Engineer: The target is a DUF2849 domain-containing protein from Nannocystaceae, with sequence: MSLWMITGSSTDDGAPIYLQADGCWSRRVVDGEVLDDHERRDERLALARSGERQVCDPYPIEVLRGAGGEPRPRSLKQRIRAQGPTVPLVADRPRPGSRLEGPAARSA

The starting minibinder is: SPDEELERAIAEKIEELAKEFLEELKKLKPEEITKSRLMAGFNLIYEFMVDAATANEKEDEEVVMERYHRLFARLVELSDEILDEVLQ

Predicted structure:
Amino acid sequence: MSLWMITGSSTDDGAPIYLQADGCWSRRVVDGEVLDDHERRDERLALARSGERQVCDPYPIEVLRGAGGEPRPRSLKQRIRAQGPTVPLVADRPRPGSRLEGPAARSA
Amino acid sequence: SPDEELERAIAEKIEELAKEFLEELKKLKPEEITKSRLMAGFNLIYEFMVDAATANEKEDEEVVMERYHRLFARLVELSDEILDEVLQ
Repeated sequence: MSLWMITGSSTDDGAPIYLQADGCWSRRVVDGEVLDDHERRDERLALARSGERQVCDPYPIEVLRGAGGEPRPRSLKQRIRAQGPTVPLVADRPRPGSRLEGPAARSA
Repeated sequence: SPDEELERAIAEKIEELAKEFLEELKKLKPEEITKSRLMAGFNLIYEFMVDAATANEKEDEEVVMERYHRLFARLVELSDEILDEVLQ
């Protein structure tokens, strides 16, 4: 039986994010909701596309259960995205006198 | 070798994308160069890099991971150069 998870890119900074069971998004794949039913997967995808301002271009990916039961993306591409670093560049480099502004909002 | 040719082609495109991003940033006022804008631009290049490096799903994962690490190191260098130029 195939297992799935919804992923996308953060509207704030473009980083990979994963849809949690509570409808919030996490940057950690281990927090993502594992979906074993195509109808549920399609419902979660539709929800992600319709009203959430935290994600750009959400899509399903196939996952497996790792040895500890943790979700693990099947494809190498998605494992690299999940492990990061995606872009630690600005977060790791202090900018003098600057604070992060609020997230960029995207009209849906 | 085919692996070296692929990696070189990806690296050349990453450099092109980084130069284009820098040129777009130079058109902005300093207050318009926000963390979100910088991260979004770098993550766009990163997504291209990962997609291109892993495009052949039949490749040996060890070869792909070595390619990815070299390309990512290059992306980090380019990002540092961009940040030095626009934040100075």

Analyst: Every structure and outcome here is a computer prediction, not a laboratory measurement.

Engineer: Binder S36, in helix 2, grazes target D12 and D13. Is S36T deleterious to binding?

Analyst: Yes, it is predicted to be. T36 holds no steady contact, and binder Y46 loses target P85. The branched side chain may fit poorly beside this loop.

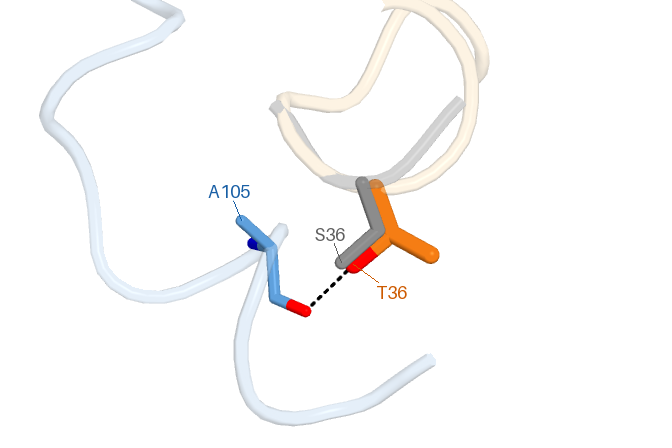
S36T near target A105, with the old binder overlaid on the new pose; old side chains are gray, new ones orange and target residues blue. Throughout, dashed lines are the polar contacts of just the one model drawn; the discussion ignores those that don't recur across predictions.

Engineer: Binder S36 grazes target D12 and D13, T54 rests on K77, L83 brushes L89, V90 and R93, and L87 meets R95. Might S36N+T54I+L83N+L87F bind more poorly?

Analyst: Yes, far poorer binding is expected. N83 hydrogen-bonds to the backbone of target L89 and A91, and I54 adds target I80, while binder D51 stops packing against target K77. The contacts don't explain so large a drop.

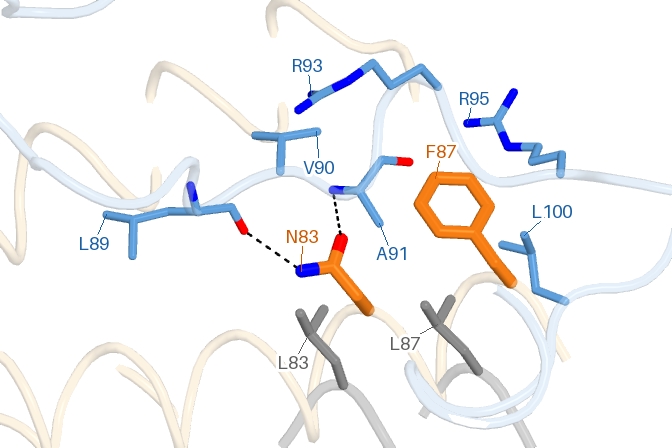
L83N and L87F with target L89, V90, A91, R93 and R95.

Engineer: Binder V50, in helix 2, lies against target K77 and I80. If it becomes isoleucine, which way does binding move?

Analyst: Upward, most likely. I50 contacts target R81, and binder F72 gains target V87. The extra carbon may reach farther along the target's helix. V50I joins the running best.

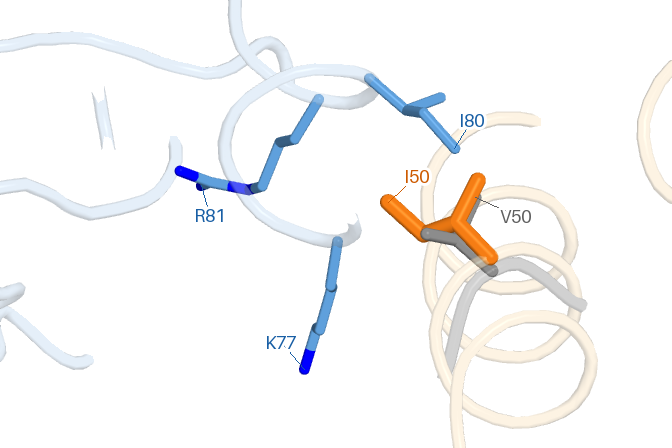
V50I with target K77, I80 and R81.

Engineer: Binder D51 salt-bridges target K77, and D80 now only skims target R93. Would D51S+D80S make binding worse or better?

Analyst: Better, by prediction. Each serine hydrogen-bonds to the same partner, and binder L87 gains a backbone hydrogen bond to target R95. Small neutral groups may satisfy these basic residues with less cost in shedding water. Both mutations carry forward.

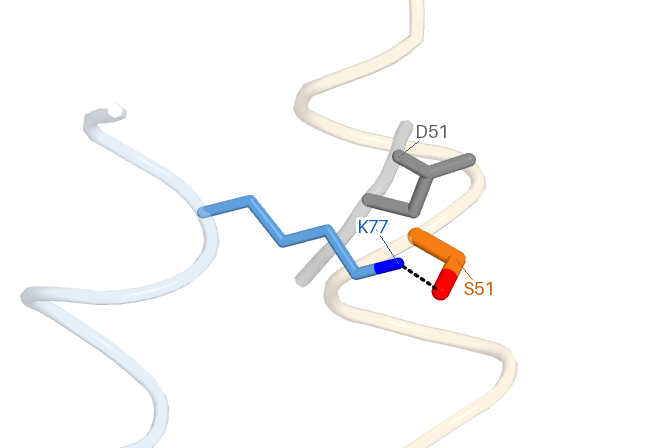
D51S with target K77.

Engineer: In helix 3, binder S79 grazes target L89 and S80 hydrogen-bonds to R93. Up, down or flat after S79Q+S80E?

Analyst: Predicted binding goes down. Q79 only brushes target P88, E80 forms no salt bridge with target R93, and binder L38 and L75 lose their packing. Longer side chains may displace this loop.

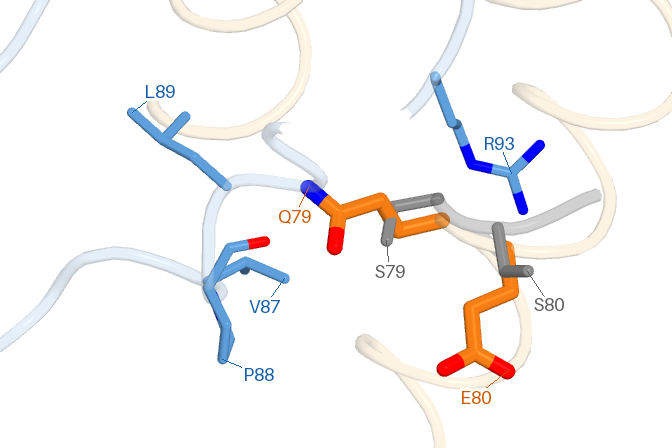
S79Q and S80E with target V87, P88, L89 and R93.

Engineer: Binder E61 touches target L76 and salt-bridges R79, while S79 grazes L89. Is E61R+S79A a good or bad idea?

Analyst: A bad idea; modelled binding drops. R61 keeps target L76 but brings positive charge near target R79, and A79 has no steady partner. Repulsion is plausible, though neither mutation is isolated.

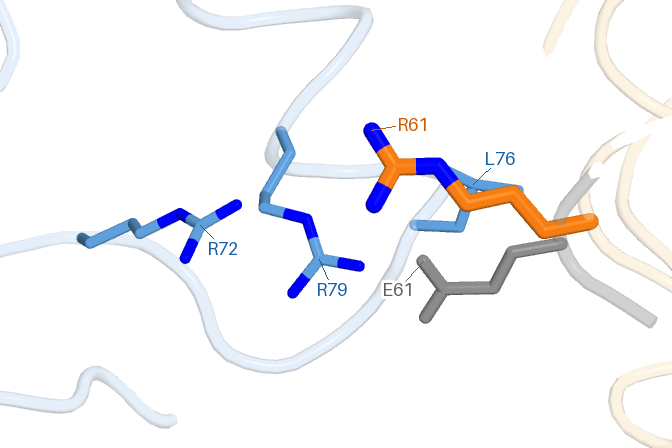
E61R with target R72, L76 and R79.

Engineer: Binder F42 touches target V90, E47 salt-bridges R81, L75 meets L89, and L83 contacts V90 and R93. Is F42Y+E47L+L75R+L83K deleterious?

Analyst: Yes, severely so in the prediction. The binder docks differently, and none of the four keeps a steady contact. Charging hydrophobic positions while removing a salt bridge probably undermines the original fit.

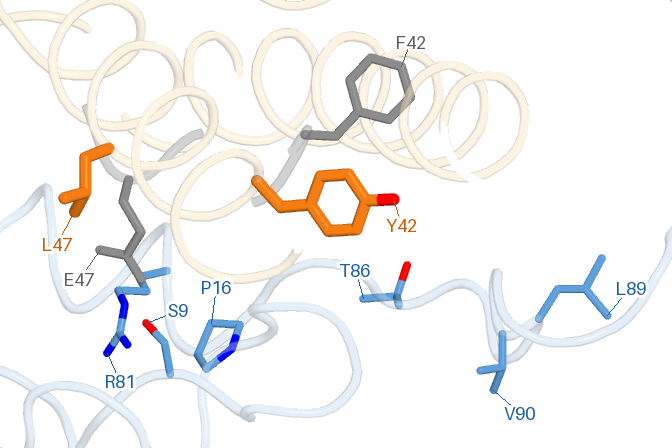
E47L and F42Y with target R81, T86, L89 and V90.

Engineer: Binder L38 and L83 both lean on target V90, and L83 also on R93. Might L38I+L83F bind more poorly?

Analyst: Yes, poorer binding is expected. I38 loses contact, F83 keeps only target V90, and binder L87 releases target R95. Shape seems to matter here, since both replacements remain hydrophobic.

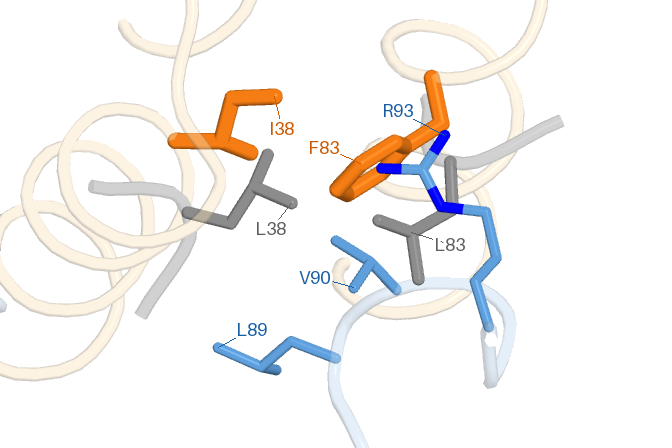
L83F and L38I with target L89, V90 and R93.

Engineer: Binder K35 salt-bridges target D92, A40 touches D13 and shares a backbone hydrogen bond with it, Y46 rests on P85, and V64 on L76. Where does K35P+A40F+Y46R+V64A move binding?

Analyst: Upward, most likely, with a shifted pose. F40 keeps that bond and covers target T11, D13, G14 and C56. R46 hydrogen-bonds to the backbone of target I80 and P85, while P35 and A64 hardly touch anything. The broad ring and new bonds may outweigh lost packing on target V90. All four enter the running best, with no credit assignable to one.

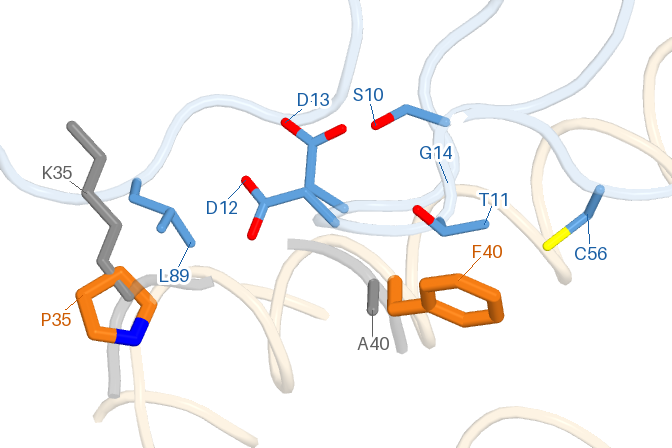
A40F and K35P with target T11, D13, G14, C56 and L89.

Engineer: Binder E47 lies along target R81 and salt-bridges it. Would E47D be worse or better?

Analyst: Neither, by prediction. D47 loses the packing but keeps the salt bridge, so charge may matter more than length. E47 stays.

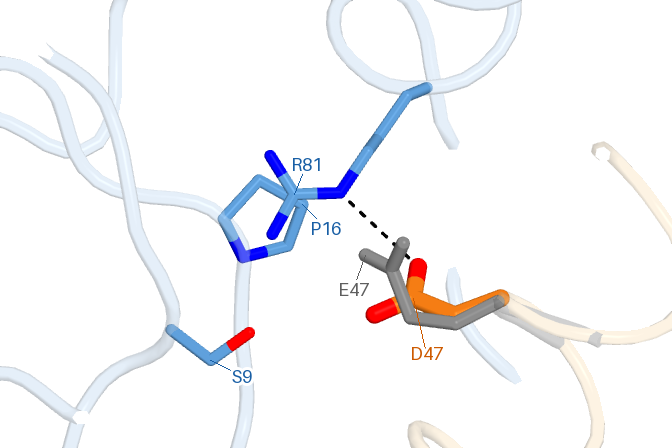
E47D with target S9, P16 and R81.

Engineer: Binder P35 grazes target L89. Up, down or flat after reverting with P35K?

Analyst: Flat, as computed. K35 also just grazes it, without regaining its salt bridge. The earlier gain apparently doesn't need proline, though P35 stays.

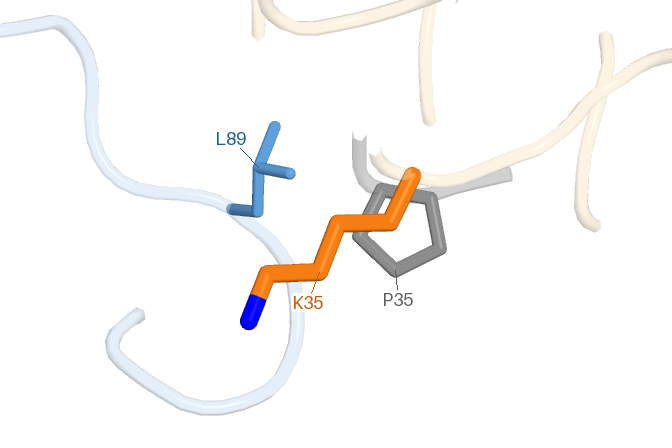
P35K with target L89.

Engineer: Binder R46 hydrogen-bonds to the backbone of target I80 and P85. Is R46K a good or bad idea?

Analyst: Neither, really; predicted binding holds steady. K46 keeps only the bond to target P85, suggesting one is enough. R46 remains.

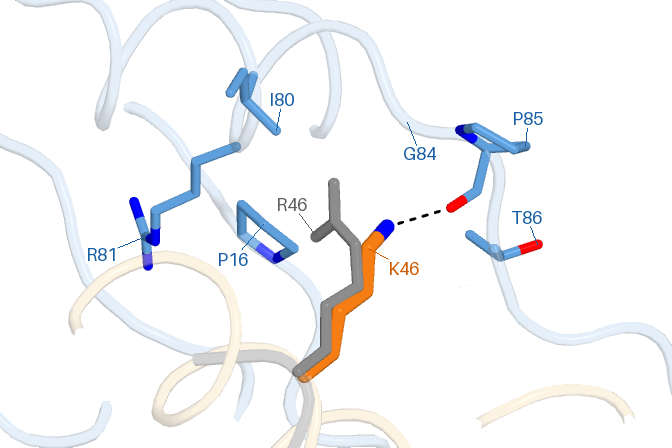
R46K with target I80, G84 and P85.

Engineer: Binder M39 contacts target D13 and L89, and S51 hydrogen-bonds to K77. Is M39Q+S51A deleterious?

Analyst: No, it is predicted to be neutral. Q39 trades target L89 for a hydrogen bond to the V87 backbone, and A51 only brushes target K77. The changes may be minor or may cancel. Neither is kept.

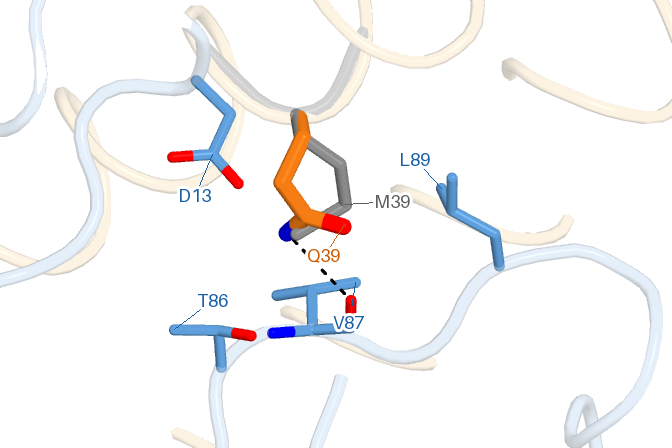
M39Q with target D13, V87 and L89, the old binder overlaid on the new pose.

Engineer: Binder N43 touches target G14 and hydrogen-bonds to the D13 backbone. I50 now spans target K77, I80 and R81, Y68 meets I80, and L75 meets V87. Might N43Y+I50V+Y68I+L75I bind more poorly?

Analyst: Yes, much poorer binding is expected. The pose shifts, and Y43 spreads over target G14, A15, P16 and V87 but loses the hydrogen bond. V50 gives up target R81, I68 adds P85, and I75 nearly leaves V87. The new packing apparently cannot repay the losses.

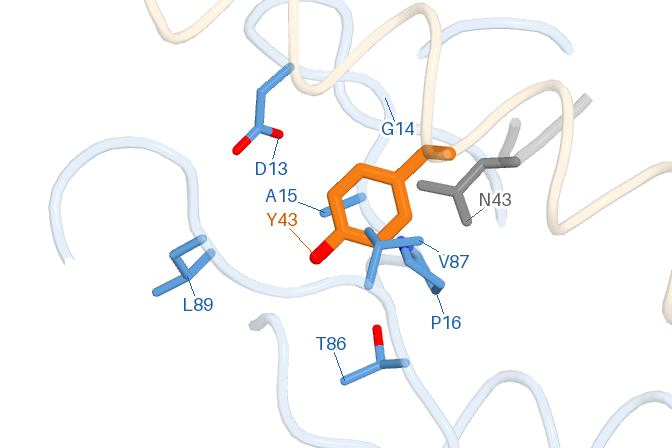
N43Y with target D13, G14, A15, P16 and V87.

Engineer: Binder F40 covers target T11, D13, G14 and C56, and both it and N43 bond to the D13 backbone. Where does F40Y+N43K move binding?

Analyst: Downward, most likely. In a shifted pose, Y40 hydrogen-bonds to target D57 and K43 salt-bridges it. Both bonds to target D13 vanish, as does binder S36's to D12. That loop may be the better anchor.

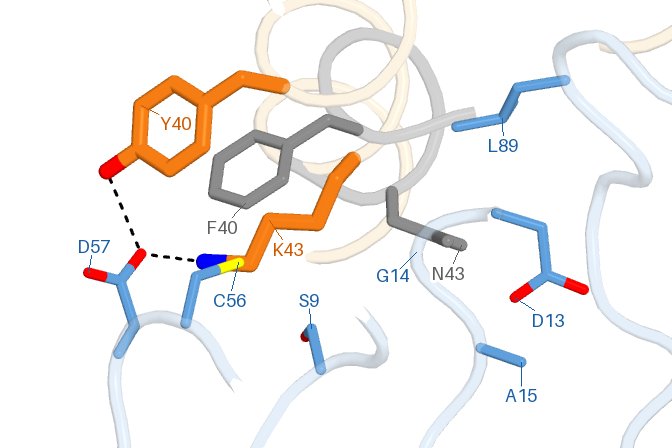
F40Y and N43K with target S9, D13, G14, C56 and D57.

Engineer: Binder L38 skims target L89, and A64 skims L76. Would L38R+A64L be worse or better?

Analyst: Worse, by prediction. L64 settles against target L76, but R38 only brushes V90 and A91, the pose shifts, and binder F42 loses target V87. Arginine may suit this hydrophobic stretch poorly, or the bulkier L64 may tilt the binder.

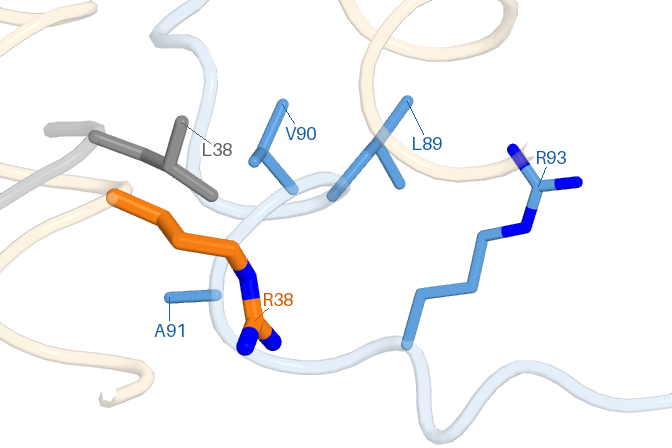
L38R with target L89, V90, A91 and R93.

Engineer: Binder F40 still covers target T11, D13, G14 and C56. Up, down or flat after F40Y alone?

Analyst: Flat, as modelled. Y40 loses target C56 but keeps the rest, including the backbone bond. That points to N43K, alone or together with tyrosine, for the pair's earlier drop. F40 stays.

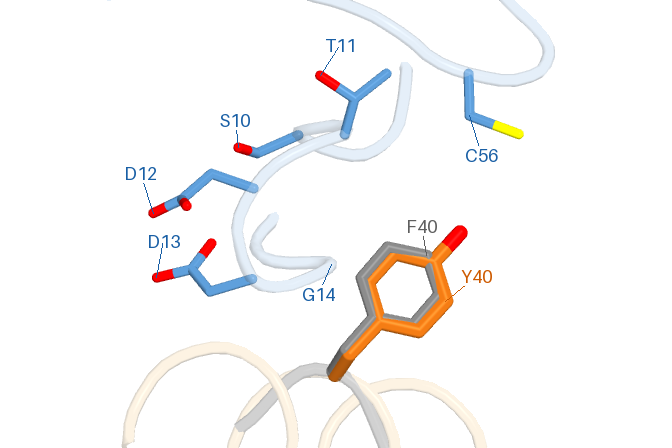
F40Y with target T11, D13, G14 and C56.

Engineer: Which design is best overall?

Analyst: The one carrying K35P+A40F+Y46R+I50 in place of V50, together with D51S+V64A+D80S. It has a confidently modelled interface and is predicted to bind far better than the start: SPDEELERAIAEKIEELAKEFLEELKKLKPEEITPSRLMFGFNLIREFMISAATANEKEDEEVAMERYHRLFARLVELSSEILDEVLQ

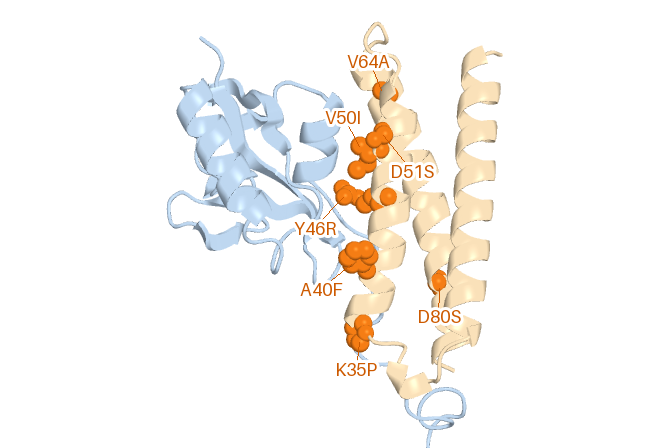
The final complex, with the target pale blue, the binder pale orange and side chains that differ from the start as orange spheres.

Engineer: What does this target want from a binder?

Analyst: The predictions favor covering three patches. At the target's T11 to G14 loop, they favor phenylalanine or tyrosine at binder position 40, asparagine at 43 for the D13 backbone, and serine over threonine at 36.

Along the target's L76 to R81 helix, they favor isoleucine over valine at binder 50, with acids at 47 and 61 facing target R81 and R79. Binder M65 and Y68 cover target I80, arginine or lysine at 46 bonds to the nearby backbone, and a small neutral residue serves at 51.

The target's P85 to L89 loop takes hydrophobic packing from binder F42, F72, L75, V76 and L83.

Avoid positive charge beside target R79, charged residues on that hydrophobic face, longer side chains at binder 79 and 80, and replacements that cost N43 its hydrogen bond. These warnings come from combined mutations, so each is less certain individually.